The binder covers a patch of helices, loops and short strands on a GIY-YIG catalytic domain-containing protein from Flavobacteriaceae, a surface that mixes aromatic, polar and charged side chains. An 89-residue minibinder meets it with its third and fourth helices.

Target: MAKLEKALEEIKIYENNFRHPNLEKLEVSGLYDLFPENGTEYKIEKSWPEQWIFCGESGIYIFLDENLEIAYIGKANHFGNRFGSYFSSGVEKKCILIQNWKTIPRYVVTVAVPLTSKFENSSLEGYLLSKIVTTDNTAENKR

Starting binder: GVLRLLDRLLEKFGMEGIRDVARRYFREMRSLMRQVRAEGSIDREMELFQQFLDVFDDYVDAYMEFAKENGIELTDDMHYQLFMVVKQI

The predicted pose of the binder on its target:
């Protein structure tokens, strides 16, 4: 199983070795907590926003379990729409999971790919999945 | 049902022209979600849910493109309501 640190390392390698230096840089988000706890174990920068659907960034998202182990890597042309599709808003900034999960996501990290190069999303996703073993990605979920 | 709610929102926003396309996406999404809810294998359930999410993205792209092509200013409230009606599935 891979930790978030491995994904961050591979993103740096991809940026430095496989992207043209003139492209705008990839932007890695802070750690988002899908189920923030009031005043306890709160070690993250951000919680689930009330209306993600207005965040128009594109790129790769990484779902992490409660131990910061990588459960799933996916791509989105619009992070807000994709996360709004996965989750519903709950009380106290907690998300509601409306389907069964193999591994319950606790945290999200995004890698924003500049909109001018969003055709790159599939290549970055494929690169990361070639380097990182996740618990929930399958050979068939690269669509 | 959810299709009548969709029709009402499209009429409210002057977007009746996309009705047939939007209803086709909704029927596909309903079919996929029924399969998700009936699936006994978690791996298959998650794969079907990914397909549902892909159709959901296509629906959102469709109403955004329709609004743009027809000079309809899609406000945040309009976007939110059109998006959230899918949650009724």
């Amino acid at each position: 199983m891979a930790k978030l640190e491995k994904a961050l390392e591979e993103i740096k390698i991809y940026e430095n070795n496989f992207r043209h230096p003139n492209l705008e840089k990839l932007e890695v988000s802070g750690l988002y907590d899908l189920f923030p706890e009031n005043g306890t174990e709160y070690k993250i920068e951000k919680s689930w926003p009330e209306q993600w659907i207005f965040c128009g960034e594109s790129g790769i998202y990484i779902f992490l379990d409660e131990n910061l182990e990588i459960a799933y890597i996916g791509k989105a042309n619009h992070f807000g729409n994709r996360f709004g599709s996965y989750f519903s808003s709950g009380v106290e900034k907690k998300c509601i999971l409306i389907q069964n999960w193999k591994t319950i996501p606790r945290y999200v990290v995004t890698v924003a790919v500049p909109l001018t190069s969003k055709f790159e999303n599939s290549s970055l996703e494929g690169y990361l999945l070639s380097k990182i073993v996740t618990t929930d990605n399958t050979a068939e979920n690269k669509r | 049902g959810v299709l009548r709610l969709l029709d009402r929102l499209l009429e409210k926003f002057g977007m009746e022209g996309i009705r047939d396309v939007a209803r086709r996406y909704f029927r596909e999404m309903r079919s996929l979600m029924r399969q998700v809810r009936a699936e006994g294998s978690i791996d298959r359930e998650m794969e079907l849910f990914q397909q549902f999410l892909d159709v959901f993205d296509d629906y959102v792209d469709a109403y955004m493109e329709f609004a743009k092509e027809n000079g309809i200013e899609l406000t945040d409230d309009m976007h939110y309501q059109l998006f959230m009606v899918v949650k009724q599935i």

Every structure and binding outcome here comes from computation, not experiment. In each trial, a script mutates the best design so far, called the parent.

Q: How does I42F with D76P compare with the parent?

A: It probably underperforms. Binder Phe42 keeps Ile42's contacts with target Trp101 and Lys102 but trades Asn100 for Asp136. In the fourth helix, Pro76 only grazes target Phe54, where Asp76 rested. Either change could be responsible.

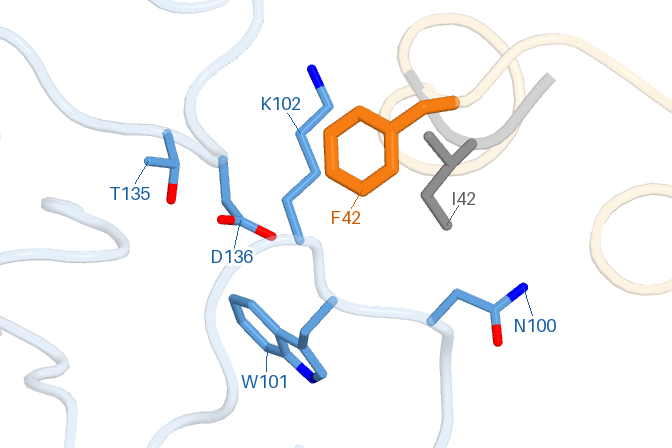
I42F near target Asn100, Trp101, Lys102 and Asp136, with the old side chain gray, the new one orange and target residues blue. The close-ups each come from a single predicted structure, whose polar contacts are dashed; the discussion ignores those that don't recur across predictions.

Q: Does D57S with F83Y weaken the interaction?

A: Yes, greatly, in the prediction, and no reliable pose emerges. Serine cannot replace the salt bridge from binder Asp57 to target Arg82. Tyrosine adds a hydroxyl where binder Phe83 lies against target Ile53, Asn81 and Gly84. The trial cannot separate these effects.

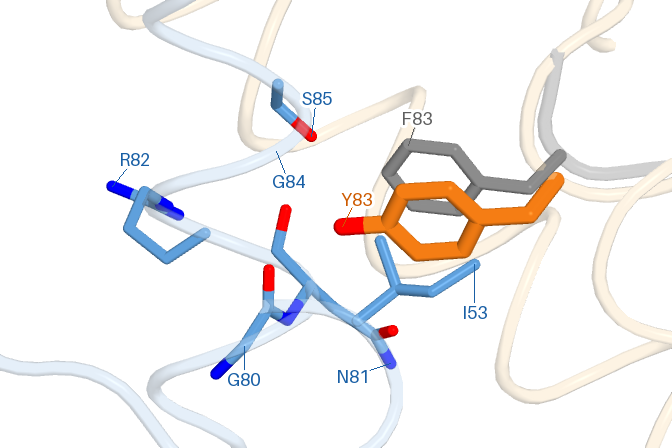
F83Y overlaid on the parent's pose, near target Ile53, Asn81 and Gly84.

Q: Can the I42A and F56Q variant out-bind the parent?

A: Yes, it is predicted to, and it becomes the parent. Binder Ala42 retains only the contact with target Asn100. Where binder Phe56 simply leaned on target Ser85, Gln56 hydrogen bonds to it and to the Asn81 backbone. An amide plausibly suits that polar spot, though neither mutation is tested alone.

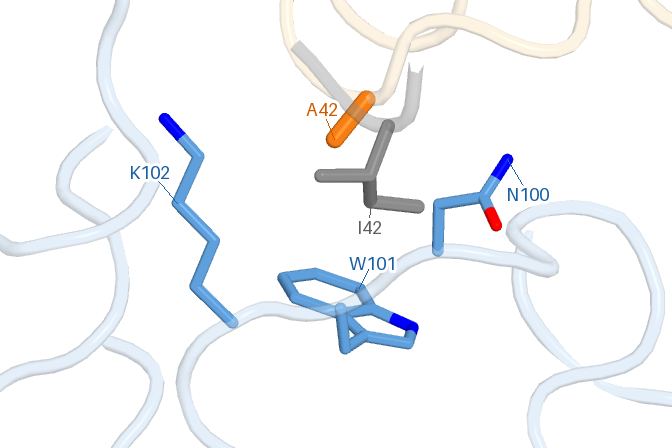
I42A beside target Asn100, Trp101 and Lys102.

Q: How do A42L, D43E, D57N and F83R together affect the binder?

A: It probably falls far below the parent, with no dependable placement. The mutations enlarge binder residue 42, lengthen the acid paired with target Lys102, neutralize the one paired with target Arg82, and put a charge beside target Ile53. Any could contribute.

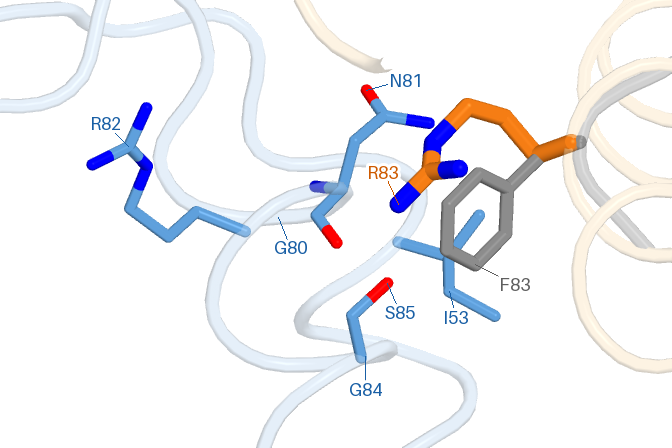
F83R overlaid on the parent's pose, near target Ile53, Asn81 and Arg82.

Q: Does D57P loosen the binder's hold?

A: Yes, the predicted loss is large, and the pose becomes uncertain. Binder Asp57 pairs with target Arg82 and hydrogen bonds to the Asn77 backbone. Proline can do neither and may also distort the third helix.

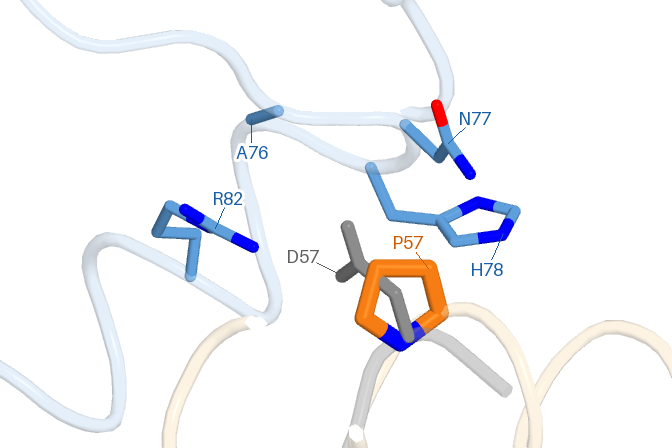
D57P overlaid on the parent's pose, near target Asn77 and Arg82.

Q: Can F49Y beat the parent?

A: No, it is expected to fall short. Binder Phe49 nestles among target Ser85, Tyr86, Leu97 and Ile98. Tyr49 gains a hydrogen bond to the Ser85 backbone and touches Gln99, but leaves Leu97 and Ile98. The new bond perhaps fails to repay the lost packing.

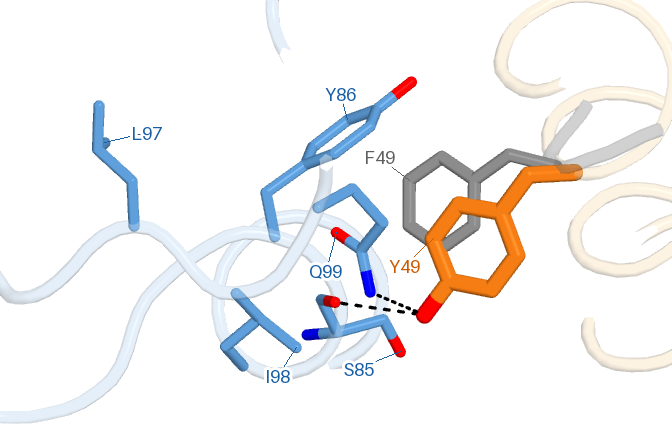
F49Y among target Ser85, Tyr86, Leu97, Ile98 and Gln99.

Q: How does F83H measure up against the parent?

A: It probably outperforms it, and is carried forward. Binder His83 stays against target Asn81 and Gly84, exchanges Phe83's contact with Ile53 for Ser85, and hydrogen bonds to Asn81. A compact ring with polar nitrogens seems to suit this stretch of target helix.

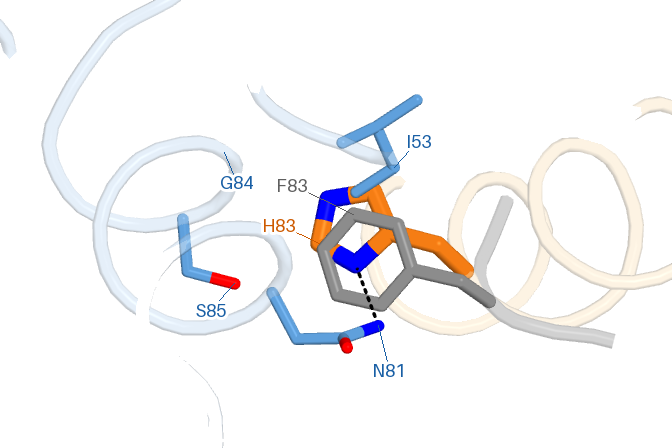
F83H beside target Ile53, Asn81, Gly84 and Ser85.

Q: Does E45L weaken the interaction?

A: Yes, sharply, according to the prediction. Binder Glu45 hydrogen bonds to both the side chain and backbone of target Asn100. Leucine has no polar tip and finds no lasting contact, which likely leaves this loop poorly held.

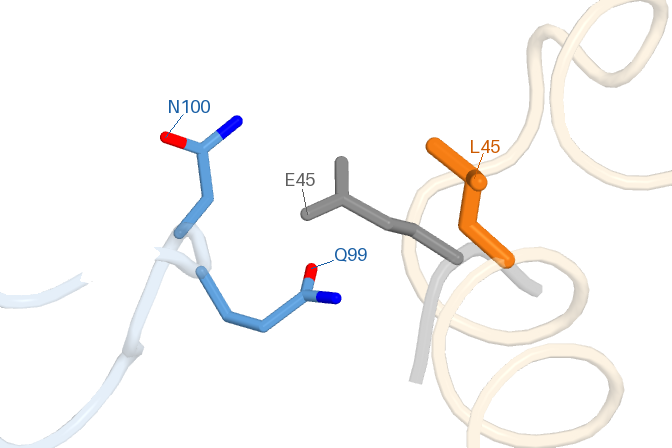
E45L beside target Gln99 and Asn100.

Q: Can a variant with A42E, M46Y, F49I and K87N out-bind the parent?

A: No, it is predicted to fall far short, and the binder shifts. Its residues 42, 49 and 87 all disengage, costing Lys87's hydrogen bonds to target Gly84, Phe87 and Ser88. Binder Tyr46 keeps target Tyr72 but loses Met46's contacts with Trp101 and Thr138. No single mutation can be blamed.

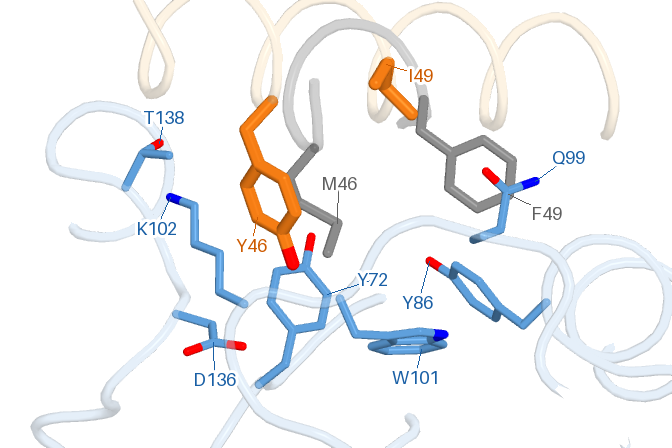
M46Y and F49I near target Tyr72, Tyr86, Trp101 and Thr138.

Q: What do D43N, E45R, L53A and Q56Y do to the binder?

A: They probably leave it far behind the parent, without a trustworthy pose. Together they remove the charge facing target Lys102, reverse the one at Asn100, shrink the side chain against Arg82 and Tyr86, and replace the amide bonded to Asn81 and Ser85. Their individual costs are unknown.

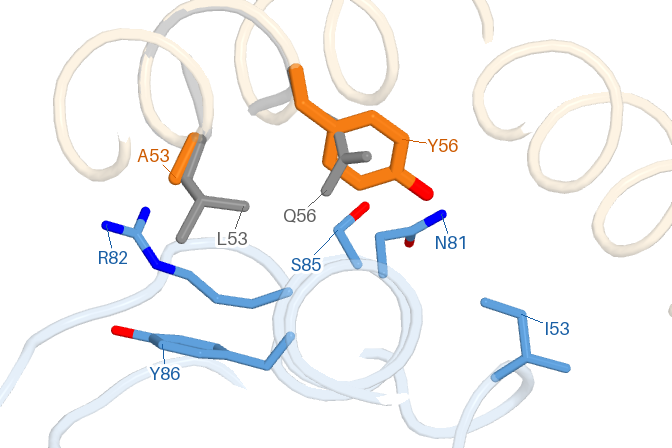
Q56Y and L53A overlaid on the parent's pose, near target Asn81, Arg82, Ser85 and Tyr86.

Q: Does Q50F weaken binding?

A: Yes, predicted binding drops steeply and the pose moves. Binder Gln50 hydrogen bonds to target Tyr72, Arg82 and Tyr86. Phe50 touches both tyrosines but cannot make those bonds, suggesting that this aromatic site needs a well-placed polar partner.

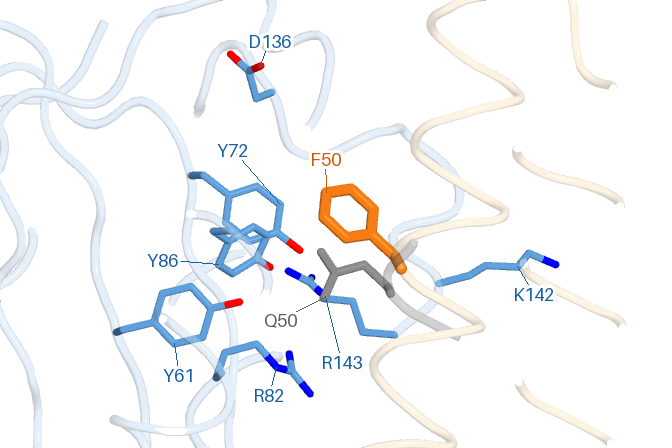
Q50F among target Tyr72, Arg82 and Tyr86.

Q: Can D57N improve on the parent?

A: No, it is predicted to do far worse, and cannot be placed with confidence. Asparagine nearly matches binder Asp57 in shape but cannot form a salt bridge with target Arg82. That points to the charge, which the serine and proline variants also lack.

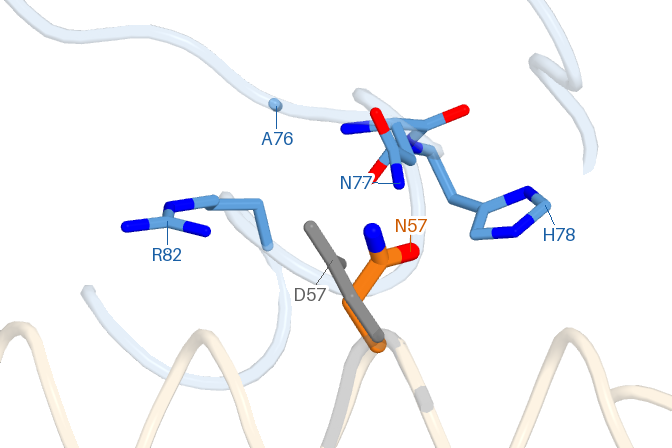
D57N overlaid on the parent's pose, near target Asn77 and Arg82.

Q: How does Q50N with L53R compare with the parent?

A: It probably underperforms by a wide margin, with no convincing pose. Binder Asn50 may be too short for Gln50's hydrogen bonds, while Arg53 brings a positive charge to where Leu53 meets target Arg82 and Tyr86. Either could explain the result.

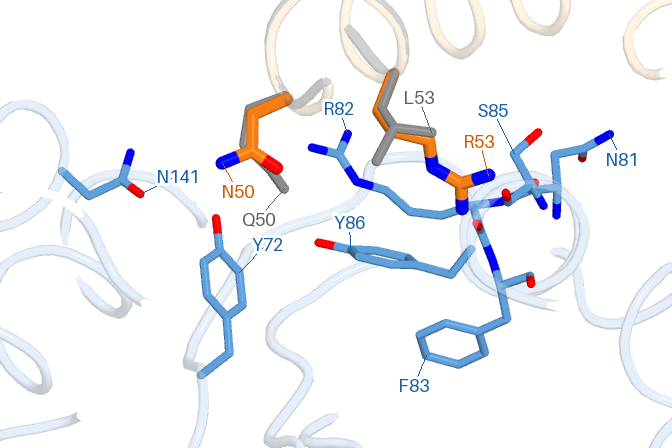
L53R and Q50N overlaid on the parent's pose, near target Tyr72, Arg82 and Tyr86.

Q: Do E45D, E47N, D54E and M64I weaken the interaction?

A: Yes, severely in the model, leaving the pose unresolved. Binder Asp45 has less reach toward target Asn100, and Glu54 lengthens an acid paired with target Arg82. Binder Asn47 removes a like charge near target Glu140 but may disturb the bond to Thr138. Binder Met64 only skims target His78. The causes remain entangled.

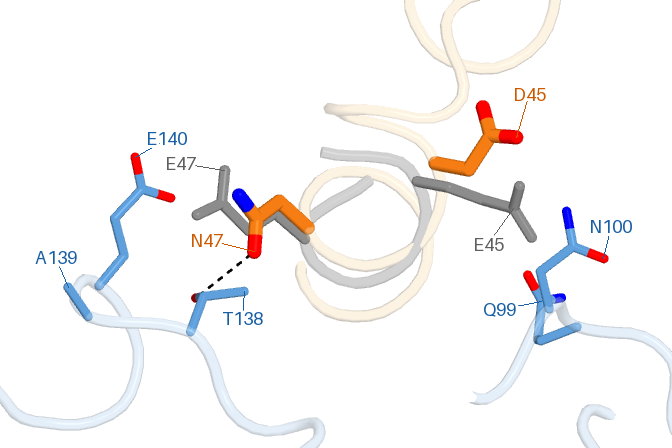
E47N and E45D near target Asn100, Thr138 and Glu140.

Q: Can L53Q out-bind the parent?

A: No, it falls far short in the prediction. Like Leu53, binder Gln53 lies against target Arg82 and Tyr86, and it adds hydrogen bonds to Ser85 and Tyr86. Nearby, however, binder Gln50 loses its bond to Arg82. Leucine's nonpolar bulk may matter more than the added bonds.

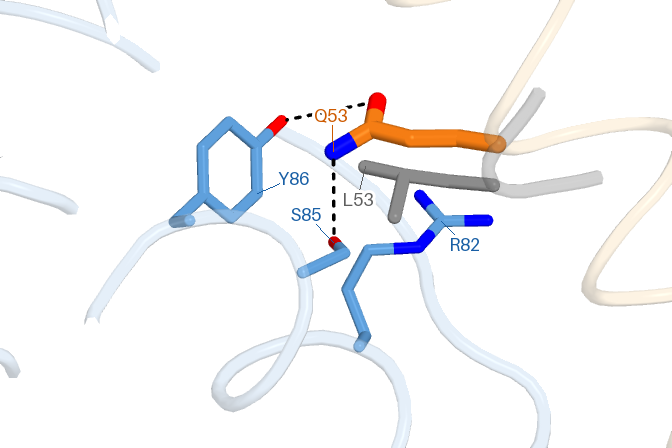
L53Q beside target Arg82, Ser85 and Tyr86.

Q: How does the binder fare with A42I, M46F, M64Q and H79Q?

A: It probably outperforms the parent, and takes its place. Binder Ile42 spans target Asn100, Trp101 and Lys102, where Ala42 had been touching only Lys102. Binder Phe46 keeps Met46's contacts with target Tyr72 and Trp101 and swaps Thr138 for Tyr86. Binder residues 64 and 79 make little or no contact, so fuller packing is a plausible cause, though nothing isolates it.

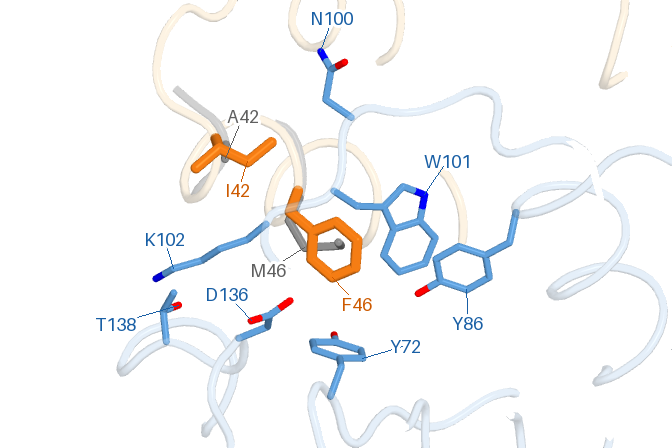
M46F and A42I among target Tyr72, Tyr86, Asn100, Trp101 and Lys102.

Q: Do I42V, F46L, E47D and V86H weaken the binder's grip?

A: Yes, the computed drop is large. Binder Val42 loses target Lys102, and Leu46 leaves target Tyr72 and Tyr86 for Gln99 and Asp136. Binder Asp47 bonds to target Asn141 but remains near the like charge of Glu140, while binder residue 86 still only brushes target Ser85. Reduced aromatic packing may contribute.

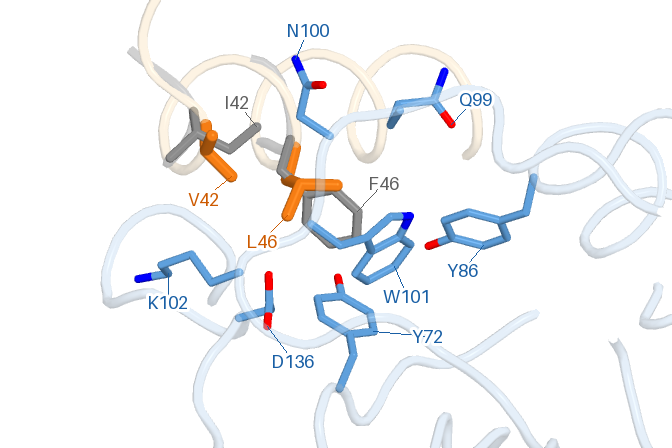
F46L and I42V near target Tyr72, Tyr86, Trp101 and Lys102.

Q: Can I42Y with F49H beat the parent?

A: No, it is predicted to trail badly. Binder Tyr42 adds hydrogen bonds to target Asp136 and the Lys102 backbone. Binder His49 bonds to target Gln99 but gives up Phe49's contact with Tyr86. Binder Phe46 also loses Tyr86, and Glu45 releases target Asn100. These losses seem to outweigh the new bonds.

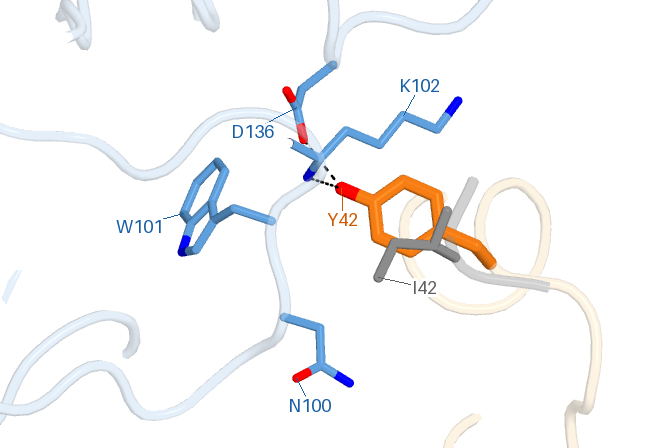
I42Y beside target Asn100, Trp101, Lys102 and Asp136.

The best design comes from the sixteenth trial. It carries M46F, F56Q, M64Q, H79Q and F83H, with Ile42 restored. Its modelled interface is confident, and it is predicted to bind far better than the starting design.

Final binder: GVLRLLDRLLEKFGMEGIRDVARRYFREMRSLMRQVRAEGSIDREFELFQQFLDVQDDYVDAYQEFAKENGIELTDDMQYQLHMVVKQI

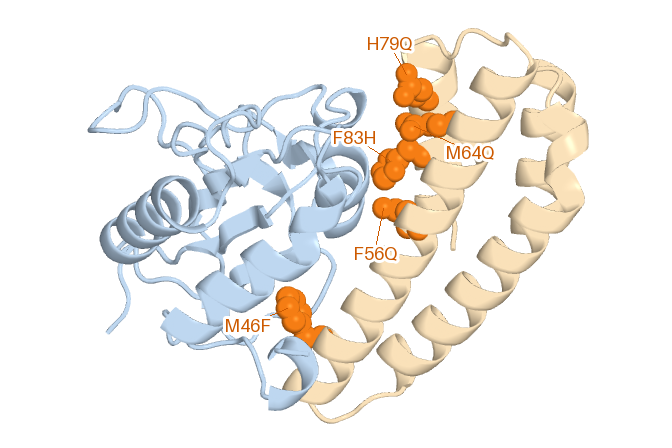
The final complex, with the target pale blue, the binder pale orange and side chains that differ from the start as orange spheres.

The predictions favor a nonpolar core: binder Phe49 and Leu53 against target Tyr86, and, on evidence from combined mutations, Phe46 among target Tyr72, Tyr86 and Trp101. Binder Ile42 covers the neighboring loop, although alanine there also appears in an improved design.

Around that core, they favor precise polar partners. Binder Asp57 supplies a negative charge for target Arg82, Glu45 holds target Asn100, and Gln50 bonds to the target's tyrosines. Binder His83 and, less certainly, Gln56 suit target Asn81 and Ser85. Binder Asp43, Asp54 and Lys87 add salt bridges or hydrogen bonds, but are never changed alone.

The changes to avoid, by these predictions, are removing the charge at binder position 57, putting nonpolar side chains at 45 or 50, and trading packing at 49 or 53 for extra hydrogen bonds.